Scientist: An exposed phenylalanine stands out on the strands of this site, near a run of glutamates. The target is a DUF4926 domain-containing protein from Cyanobacteriota, possibly just one domain of it.

Its sequence is: MSQPELFDIIELLVDLPNYHLRAGSQGAIVECFAEGEYEVEFANEEGETLELCTLSSEAFLVVWKASTKSWLSVSERLGAVLSRLSEERQQEVLEFARSVYSPEKSG

The starting minibinder, 84 residues long, is: SPELRKRIMRLFQGIPKGFAKDVISEFFPEISDEEYKNLSDEEKADLLVEIMRNEEKREEYIKKHPRLRQSVEYVAEEIEELLQ

Folding the sequences together gives this model.
């Protein structure tokens, strides 16, 4: 629920083919603009900047908060994605979750 | 001091790697990409701290990269708070 903030790590929810970036790519916020837009740096492990993109918050999911220096849990990230989905799409996710559900008991 | 060093390294951990490399490369162009890869995180942090404590270098970098003003100002402010 918190707004994306400077130096948060984000994960793309969409492909950006003009930048050769795919959904799931991670980057860091390096500038926050008005009206929910952000400059995001995508770099390799060696620190080489691959792309610097202006993105709306609709294009990504925050996965690591600079304020707490901690990753969001899978549960928190799922909740954030679900909150952006229509009820119909939420129902589809629920059906998938049910299909993979397995009670944790001795087999 | 060991506590100051620890806090500096925690701050450095939160800085995007590309941002840190680009700033360091701007003011230490003699460091090749290969040499940079071989620097420890402590060495990289020390270089970045030296740059960010220098007001003239910060303003020079911001003039070249105005879309990174927030990042430069944030890091400089955090460093000054640590040194107080």
């Amino acid at each position: 629920m918190s707004q994306p903030e400077l130096f948060d790590i984000i994960e793309l929810l969409v492909d950006l083919p003009n930048y050769h970036l795919r959904a799931g790519s991670q980057g860091a916020i390096v500038e926050c603009f008005a009206e929910g837009e952000y400059e995001v740096e995508f770099a390799n492990e060696e620190g080489e900047t691959l792309e610097l993109c202006t993105l709306s918050s609709e294009a990504f999911l925050v996965v690591w908060k600079a304020s707490t220096k901690s990753w969001l849990s899978v549960s928190e990230r799922l909740g954030a994605v679900l909150s952006r989905l229509s009820e119909e799409r939420q129902q589809e996710v629920l059906e998938f979750a049910r299909s993979v559900y397995s009670p944790e008991k001795s087999g | 001091s060991p506590e100051l060093r620890k806090r500096i390294m925690r701050l450095f951990q939160g800085i995007p790697k590309g941002f840190a490399k680009d700033v360091i490369s701007e003011f230490f162009p003699e460091i090749s990409d290969e040499e940079y890869k071989n620097l420890s995180d402590e060495e990289k942090a020390d270089l970045l701290v030296e740059i960010m404590r220098n007001e003239e270098k910060r303003e020079e970098y911001i003039k070249k990269h105005p879309r990174l003003r927030q990042s430069v100002e944030y890091v400089a402010e955090e460093i000054e708070e640590l040194l107080q």

Colleague: The binder meets that residue, target Phe7, with a loop and its sixth helix. Every structure and binding outcome here is a prediction, with no measured affinity behind it.

Scientist: Take binder glycine 14 to methionine. The glycine, in helix 1, only grazes target Phe7 and Trp64.

Colleague: The modelled interface deteriorates, so the starting sequence stays the working design. Methionine does settle against target Trp64, Ala66 and Lys69, which leaves the setback unexplained.

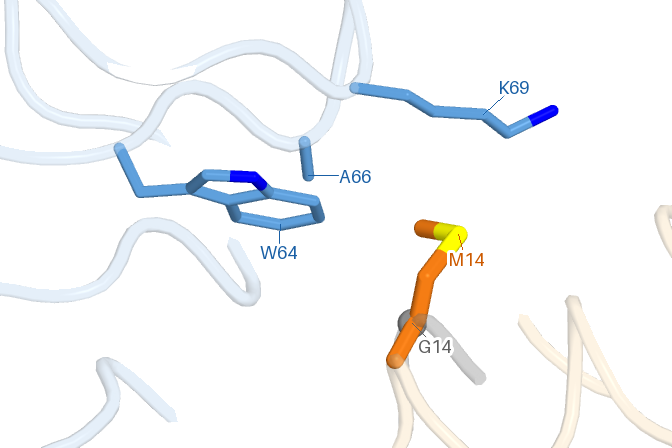
Glycine 14 to methionine near target Trp64, Ala66 and Lys69, with the old residue gray, the new orange and the target's blue. Only one of the repeated predictions is pictured each time, with dashes for its possible hydrogen bonds; some don't hold up in repeat predictions, and the text doesn't count them.

Scientist: What about phenylalanine 19 to arginine, arginine 67 to alanine and arginine 69 to glutamine? The backbone of Phe19 hydrogen-bonds to target Glu41, and Arg69 skims target Glu31. Arg67, in a loop, rests on target Phe33, pairs with Glu39 and hydrogen-bonds to Thr54.

Colleague: This mutant underperforms badly in silico, with no reliable placement on the target. Losing the Arg67 contacts is a plausible cause, though the three effects can't be separated.

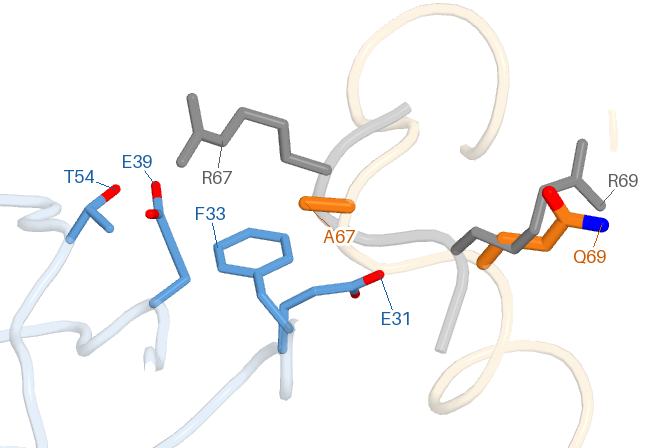
Arginine 67 to alanine and arginine 69 to glutamine, overlaid on the earlier pose near target Glu31, Phe33, Glu39 and Thr54.

Scientist: Lysine 37 to threonine? In helix 3, the lysine lies against target Glu46 and forms a salt bridge with it.

Colleague: That is predicted to impair binding severely. The pose becomes uncertain, but a short, neutral threonine probably can't replace a long, positive side chain beside this acidic loop.

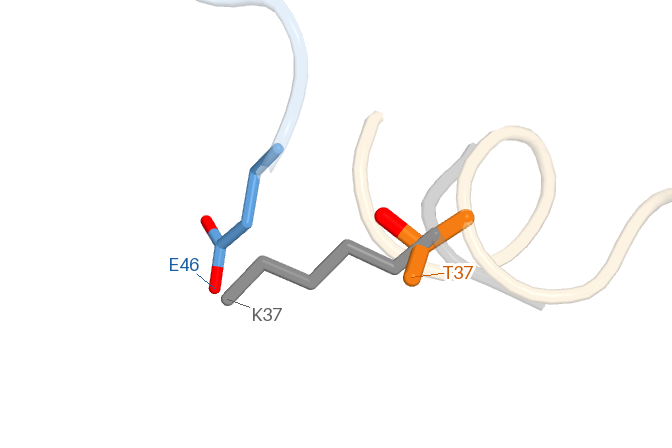
Lysine 37 to threonine beside target Glu46.

Scientist: Next come glutamine 13 to lysine, tyrosine 74 to lysine and glutamate 78 to glutamine. Only Tyr74, in helix 6, has steady contacts, with target Leu6 and Phe7.

Colleague: The combination underperforms in silico. No dependable complex emerges, so I can't assign the loss to any one mutation.

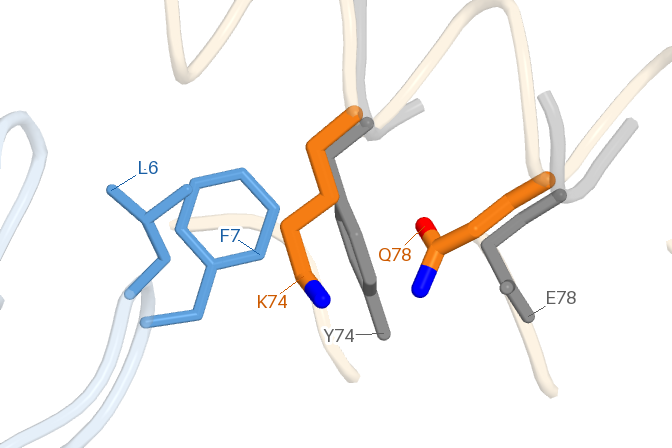
Tyrosine 74 to lysine and glutamate 78 to glutamine, with target Leu6 and Phe7.

Scientist: And lysine 21 to asparagine? This helix 2 lysine leans on target Gly47.

Colleague: It is predicted to impair binding, and the new contacts are unresolved. Perhaps lysine's reach and charge suit a glycine flanked by target Glu46 and Glu48.

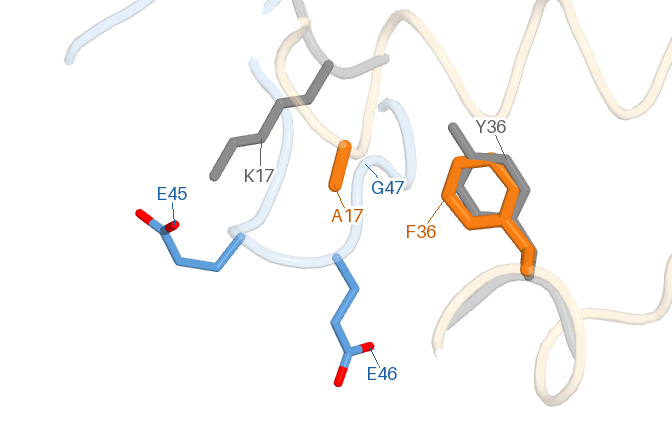
Lysine 17 to alanine and tyrosine 36 to phenylalanine, overlaid on the earlier pose near target Glu45, Glu46 and Gly47.

Scientist: One mutant precedes that one: lysine 17 to alanine, tyrosine 36 to phenylalanine and valine 75 to serine. Lys17 forms a salt bridge with target Glu45, Tyr36 brushes target Glu46, and Val75 sits against target Phe7.

Colleague: The modelled interface deteriorates sharply, leaving no trustworthy pose. Giving up a charge pair and a hydrophobic contact together may be too costly. Like lysine 21 to asparagine after it, this mutant is left behind.

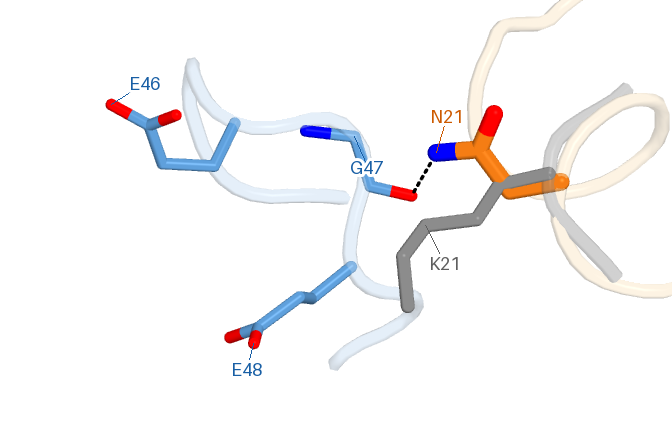
Lysine 21 to asparagine near target Glu46, Gly47 and Glu48.

Scientist: How does glycine 14 to leucine fare, at that spot just within reach of target Phe7 and Trp64?

Colleague: It underperforms in silico and can't be placed with confidence. Added bulk here seems unhelpful on its own, at least with the present neighbours.

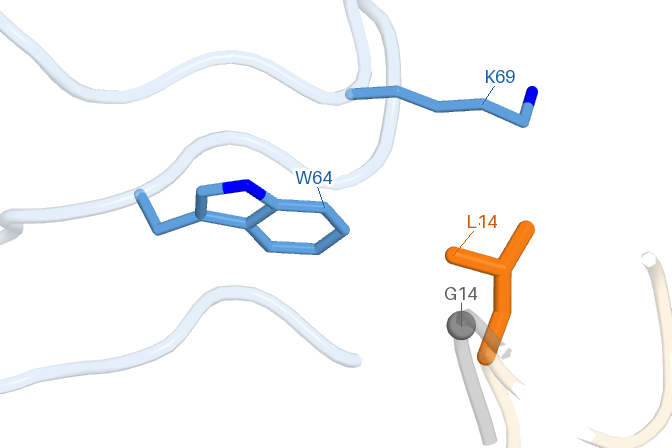
Glycine 14 to leucine near target Trp64 and Lys69.

Scientist: Then isoleucine 15 to leucine, in the adjoining loop, where isoleucine makes only glancing contact with target Phe7.

Colleague: The modelled interface deteriorates greatly, and the binder's position is unclear. So slight a contact doesn't explain that. Possibly the loop prefers a side chain that branches right next to the backbone, as isoleucine does.

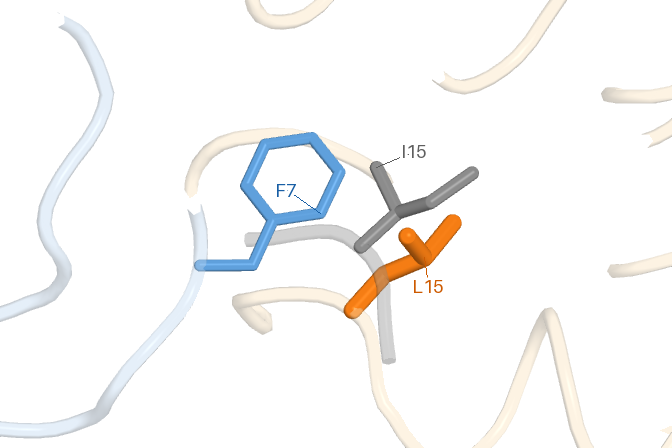
Isoleucine 15 to leucine beside target Phe7.

Scientist: Consider aspartate 22 to asparagine with tyrosine 74 to lysine. Asp22, in helix 2, hydrogen-bonds to target Thr49 and sits near negative Glu41, while Tyr74 covers target Leu6 and Phe7.

Colleague: This pair outperforms the start in silico and becomes the working design. Asn22 keeps the hydrogen bond, and Lys74 lies against the same two hydrophobic residues, presumably through its carbon chain. Relief of repulsion with target Glu41 is a likely reason, although neither mutation appears alone.

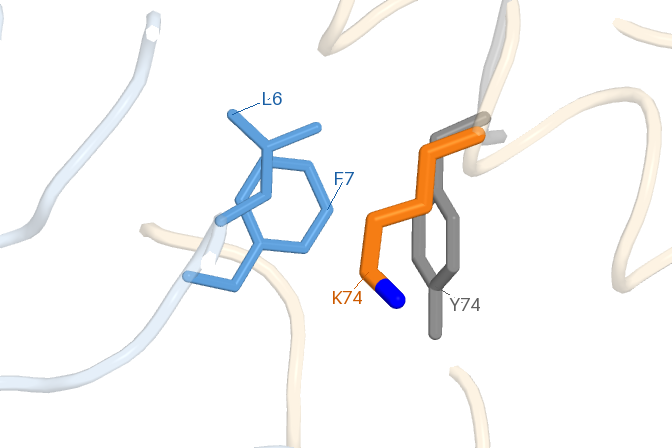
Tyrosine 74 to lysine against target Leu6 and Phe7.

Scientist: Now glycine 14 to methionine, isoleucine 15 to threonine and leucine 68 to tyrosine. Gly14 skims target Phe7, Trp64 and Lys69, Ile15 grazes that same phenylalanine, and loop residue Leu68 rests on target Val30.

Colleague: The modelled interface improves greatly, and all three carry forward. Tyr68 spans target Val30 and Leu52 and hydrogen-bonds to Glu41. Met14 meets target Trp64 and Lys69, while Thr15, branched like isoleucine, still grazes target Phe7. Binder Arg69 gains a backbone hydrogen bond to target Glu31, and binder Arg10 leaves target Lys69. Tyrosine's ring and hydroxyl plausibly suit this partly greasy, partly polar patch, but the gain belongs to the set.

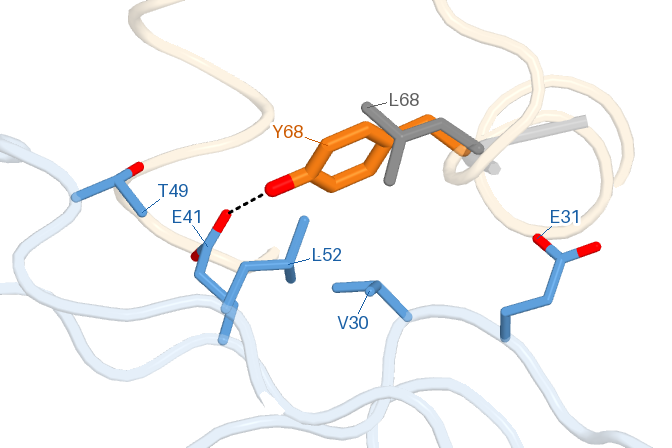
Leucine 68 to tyrosine among target Val30, Glu31, Glu41, Thr49 and Leu52.

Scientist: What of glutamate 59 to lysine, in helix 5? The glutamate has no lasting contact with the target.

Colleague: It is predicted to improve binding and joins the working design. Lys59 makes no steady contact either, though binder Met14 shifts from target Lys69 to Phe7. The charge reversal may favor approach to an acidic target from a distance.

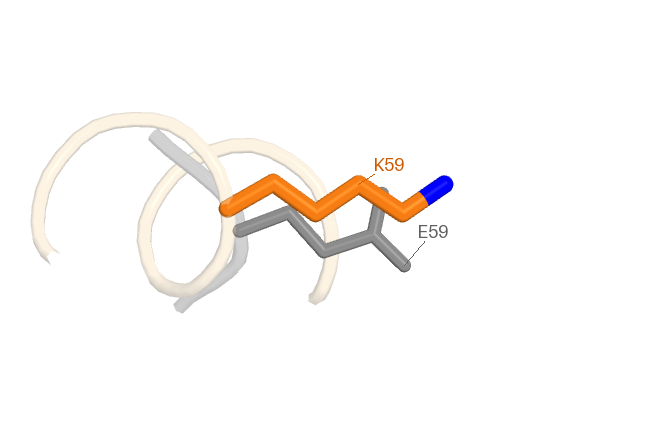
Glutamate 59 to lysine, with no target residue near enough to draw.

Scientist: Lysine 17 to arginine? In the working design, this helix 2 lysine only brushes target Glu41, Asn44, Glu45 and Gly47.

Colleague: Predicted binding is essentially unchanged, so lysine stays. Arginine rests against target Glu45, but with the same charge it apparently adds little.

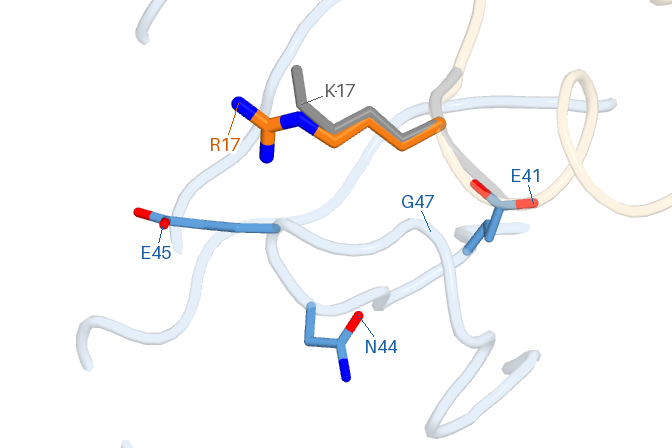
Lysine 17 to arginine near target Glu41, Asn44, Glu45 and Gly47.

Scientist: Then there is tyrosine 36 to phenylalanine with glutamine 70 to glutamate. Tyr36 skims target Glu46. Gln70, in helix 6, nestles against target Leu6, Glu31 and Cys32, with hydrogen bonds involving backbone to the last two.

Colleague: The mutant underperforms heavily in silico. Phe36 loses touch with the target, and Glu70 keeps the hydrogen bonds but puts a negative charge beside target Glu31. Binder Met14, Tyr68 and Arg69 also lose contacts. I suspect repulsion, without being able to clear Phe36.

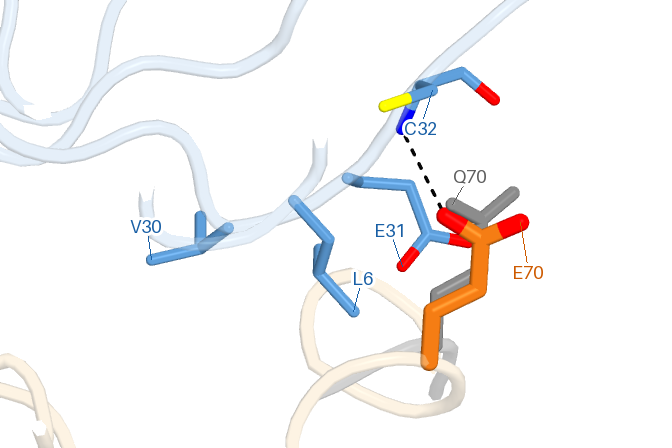
Glutamine 70 to glutamate among target Leu6, Val30, Glu31 and Cys32.

Scientist: And tyrosine 68 to asparagine? The tyrosine now lies across target Val30, Glu41 and Leu52, hydrogen-bonding to Glu41.

Colleague: That is predicted to impair binding greatly. Asn68 merely grazes target Glu31. Binder Asn22 loses its bond to target Thr49, and binder Arg67 trades target Leu52 for Thr54. The large ring seems both to fill this patch and to support its neighbours.

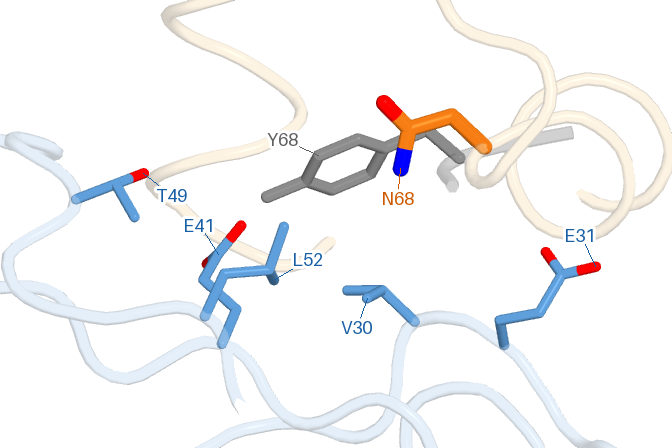
Tyrosine 68 to asparagine near target Val30, Glu31, Glu41, Thr49 and Leu52.

Scientist: How about glutamine 70 to arginine, again where glutamine fits against target Leu6, Glu31 and Cys32?

Colleague: The modelled interface deteriorates sharply. Arginine gains a salt bridge with target Glu31 and still bonds to the backbone of Cys32, but its close fit against Leu6 and Cys32 goes, as do the backbone bonds to Glu31 from binder positions 70 and 69. Glutamine's fit probably matters more than a charge pair.

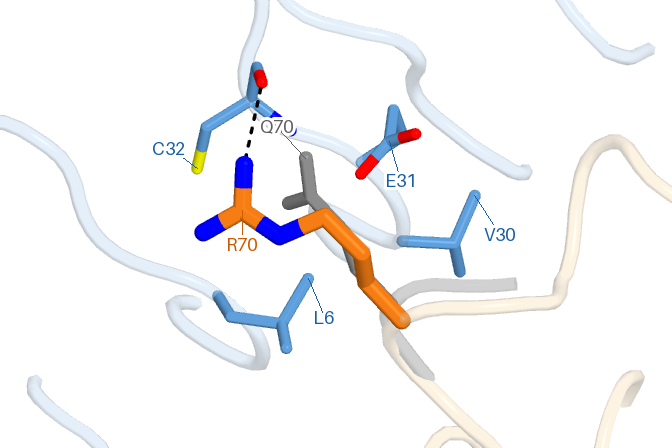
Glutamine 70 to arginine among target Leu6, Val30, Glu31 and Cys32.

Scientist: Serine 71 to threonine, one step along the helix? Serine touches target Phe7 and hydrogen-bonds to the backbone of target Val30.

Colleague: The two perform about equally in silico, and serine remains. Threonine preserves both contacts, suggesting that its hydroxyl does the same job and the extra methyl is tolerated.

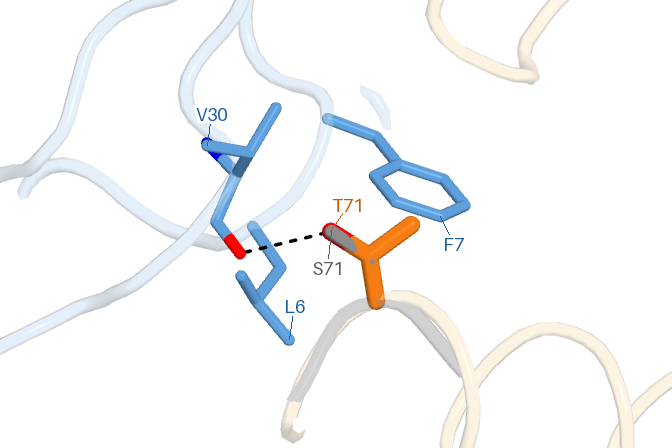
Serine 71 to threonine near target Leu6, Phe7 and Val30.

Scientist: Take lysine 17 to histidine, glycine 18 to phenylalanine and serine 71 to tryptophan. Lys17 lightly touches the target around Glu45, the backbone of Gly18 bonds to target Glu41, and Ser71 has those same contacts with target Phe7 and Val30.

Colleague: Together they are predicted to impair binding severely, and no credible pose results. Large rings may not fit where small residues approach the target so closely, though no single mutation is isolated.

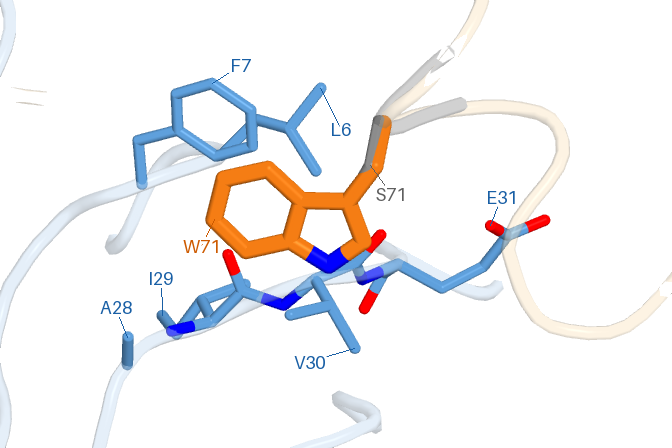
Serine 71 to tryptophan, overlaid on the earlier pose near target Leu6, Phe7 and Ala28 through Glu31.

Scientist: What happens with lysine 37 to arginine and valine 75 to glycine? Lys37 leans on target Glu46, and Val75, in helix 6, on target Phe7.

Colleague: This mutant underperforms the working design in silico. Arg37 keeps its partner, whereas Gly75 has no steady contact. Lost hydrophobic cover and glycine's tendency to loosen helices are the likelier causes.

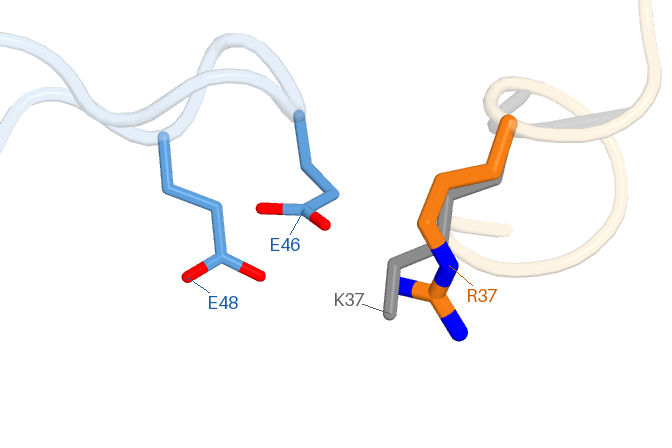
Lysine 37 to arginine near target Glu46 and Glu48.

Scientist: And threonine 15 to isoleucine, glycine 18 to asparagine and phenylalanine 19 to tyrosine? Thr15 grazes target Phe7, and the other two hydrogen-bond to target Glu41 through their backbones.

Colleague: The modelled interface deteriorates greatly, with no reliable arrangement to inspect. The mutations may disturb the start of helix 2, where the backbone receives that glutamate.

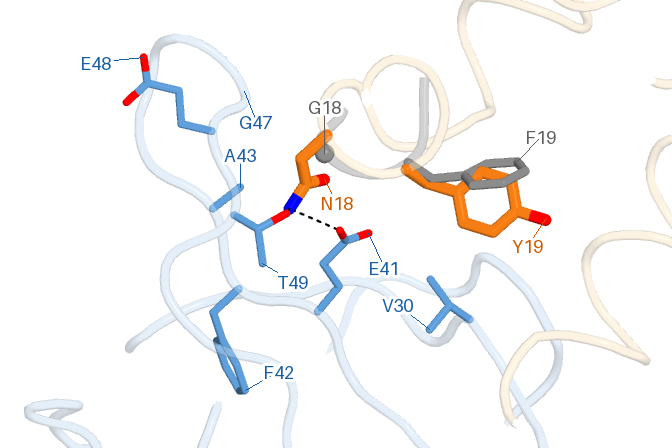
Glycine 18 to asparagine and phenylalanine 19 to tyrosine, with nearby target residues including Val30, Glu41 and Thr49.

Scientist: Which design comes out best?

Colleague: The working design with Met14, Thr15, Asn22, Lys59, Tyr68 and Lys74. It far outperforms the start in silico, and its interface is predicted with confidence.

Its sequence is: SPELRKRIMRLFQMTPKGFAKNVISEFFPEISDEEYKNLSDEEKADLLVEIMRNEEKRKEYIKKHPRYRQSVEKVAEEIEELLQ

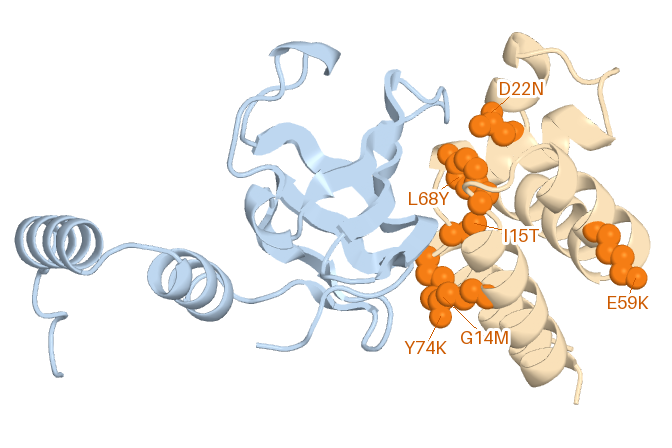
The final complex, with the target pale blue, the binder pale orange and side chains that differ from the start as orange spheres.

Scientist: So what does this target want from a binder?

Colleague: The predictions favor hydrophobic cover around target Phe7, supplied by binder Met14, Pro16, Val75 and the long side chain of Lys74. They favor tyrosine at binder position 68, reaching target Val30, Leu52 and Glu41, neutral glutamine at 70 against target Glu31 and Cys32, and a small hydroxyl side chain at 71 for the backbone of target Val30.

Around target Glu41, the favored design keeps the backbone bonds of binder Gly18 and Phe19, with neutral Asn22 nearby. It also offers the acidic surface positive side chains at binder positions 21, 37 and 67, and at 59 from farther away.

The predictions argue against shortening those contacting basic residues, shrinking Tyr68, putting leucine at 15 or swapping Gln70 for arginine. Less certainly, because those mutations come in groups, they discourage acidic residues beside the target's glutamates, bulky rings at 18 and 71, and stripping the side chain from Val75.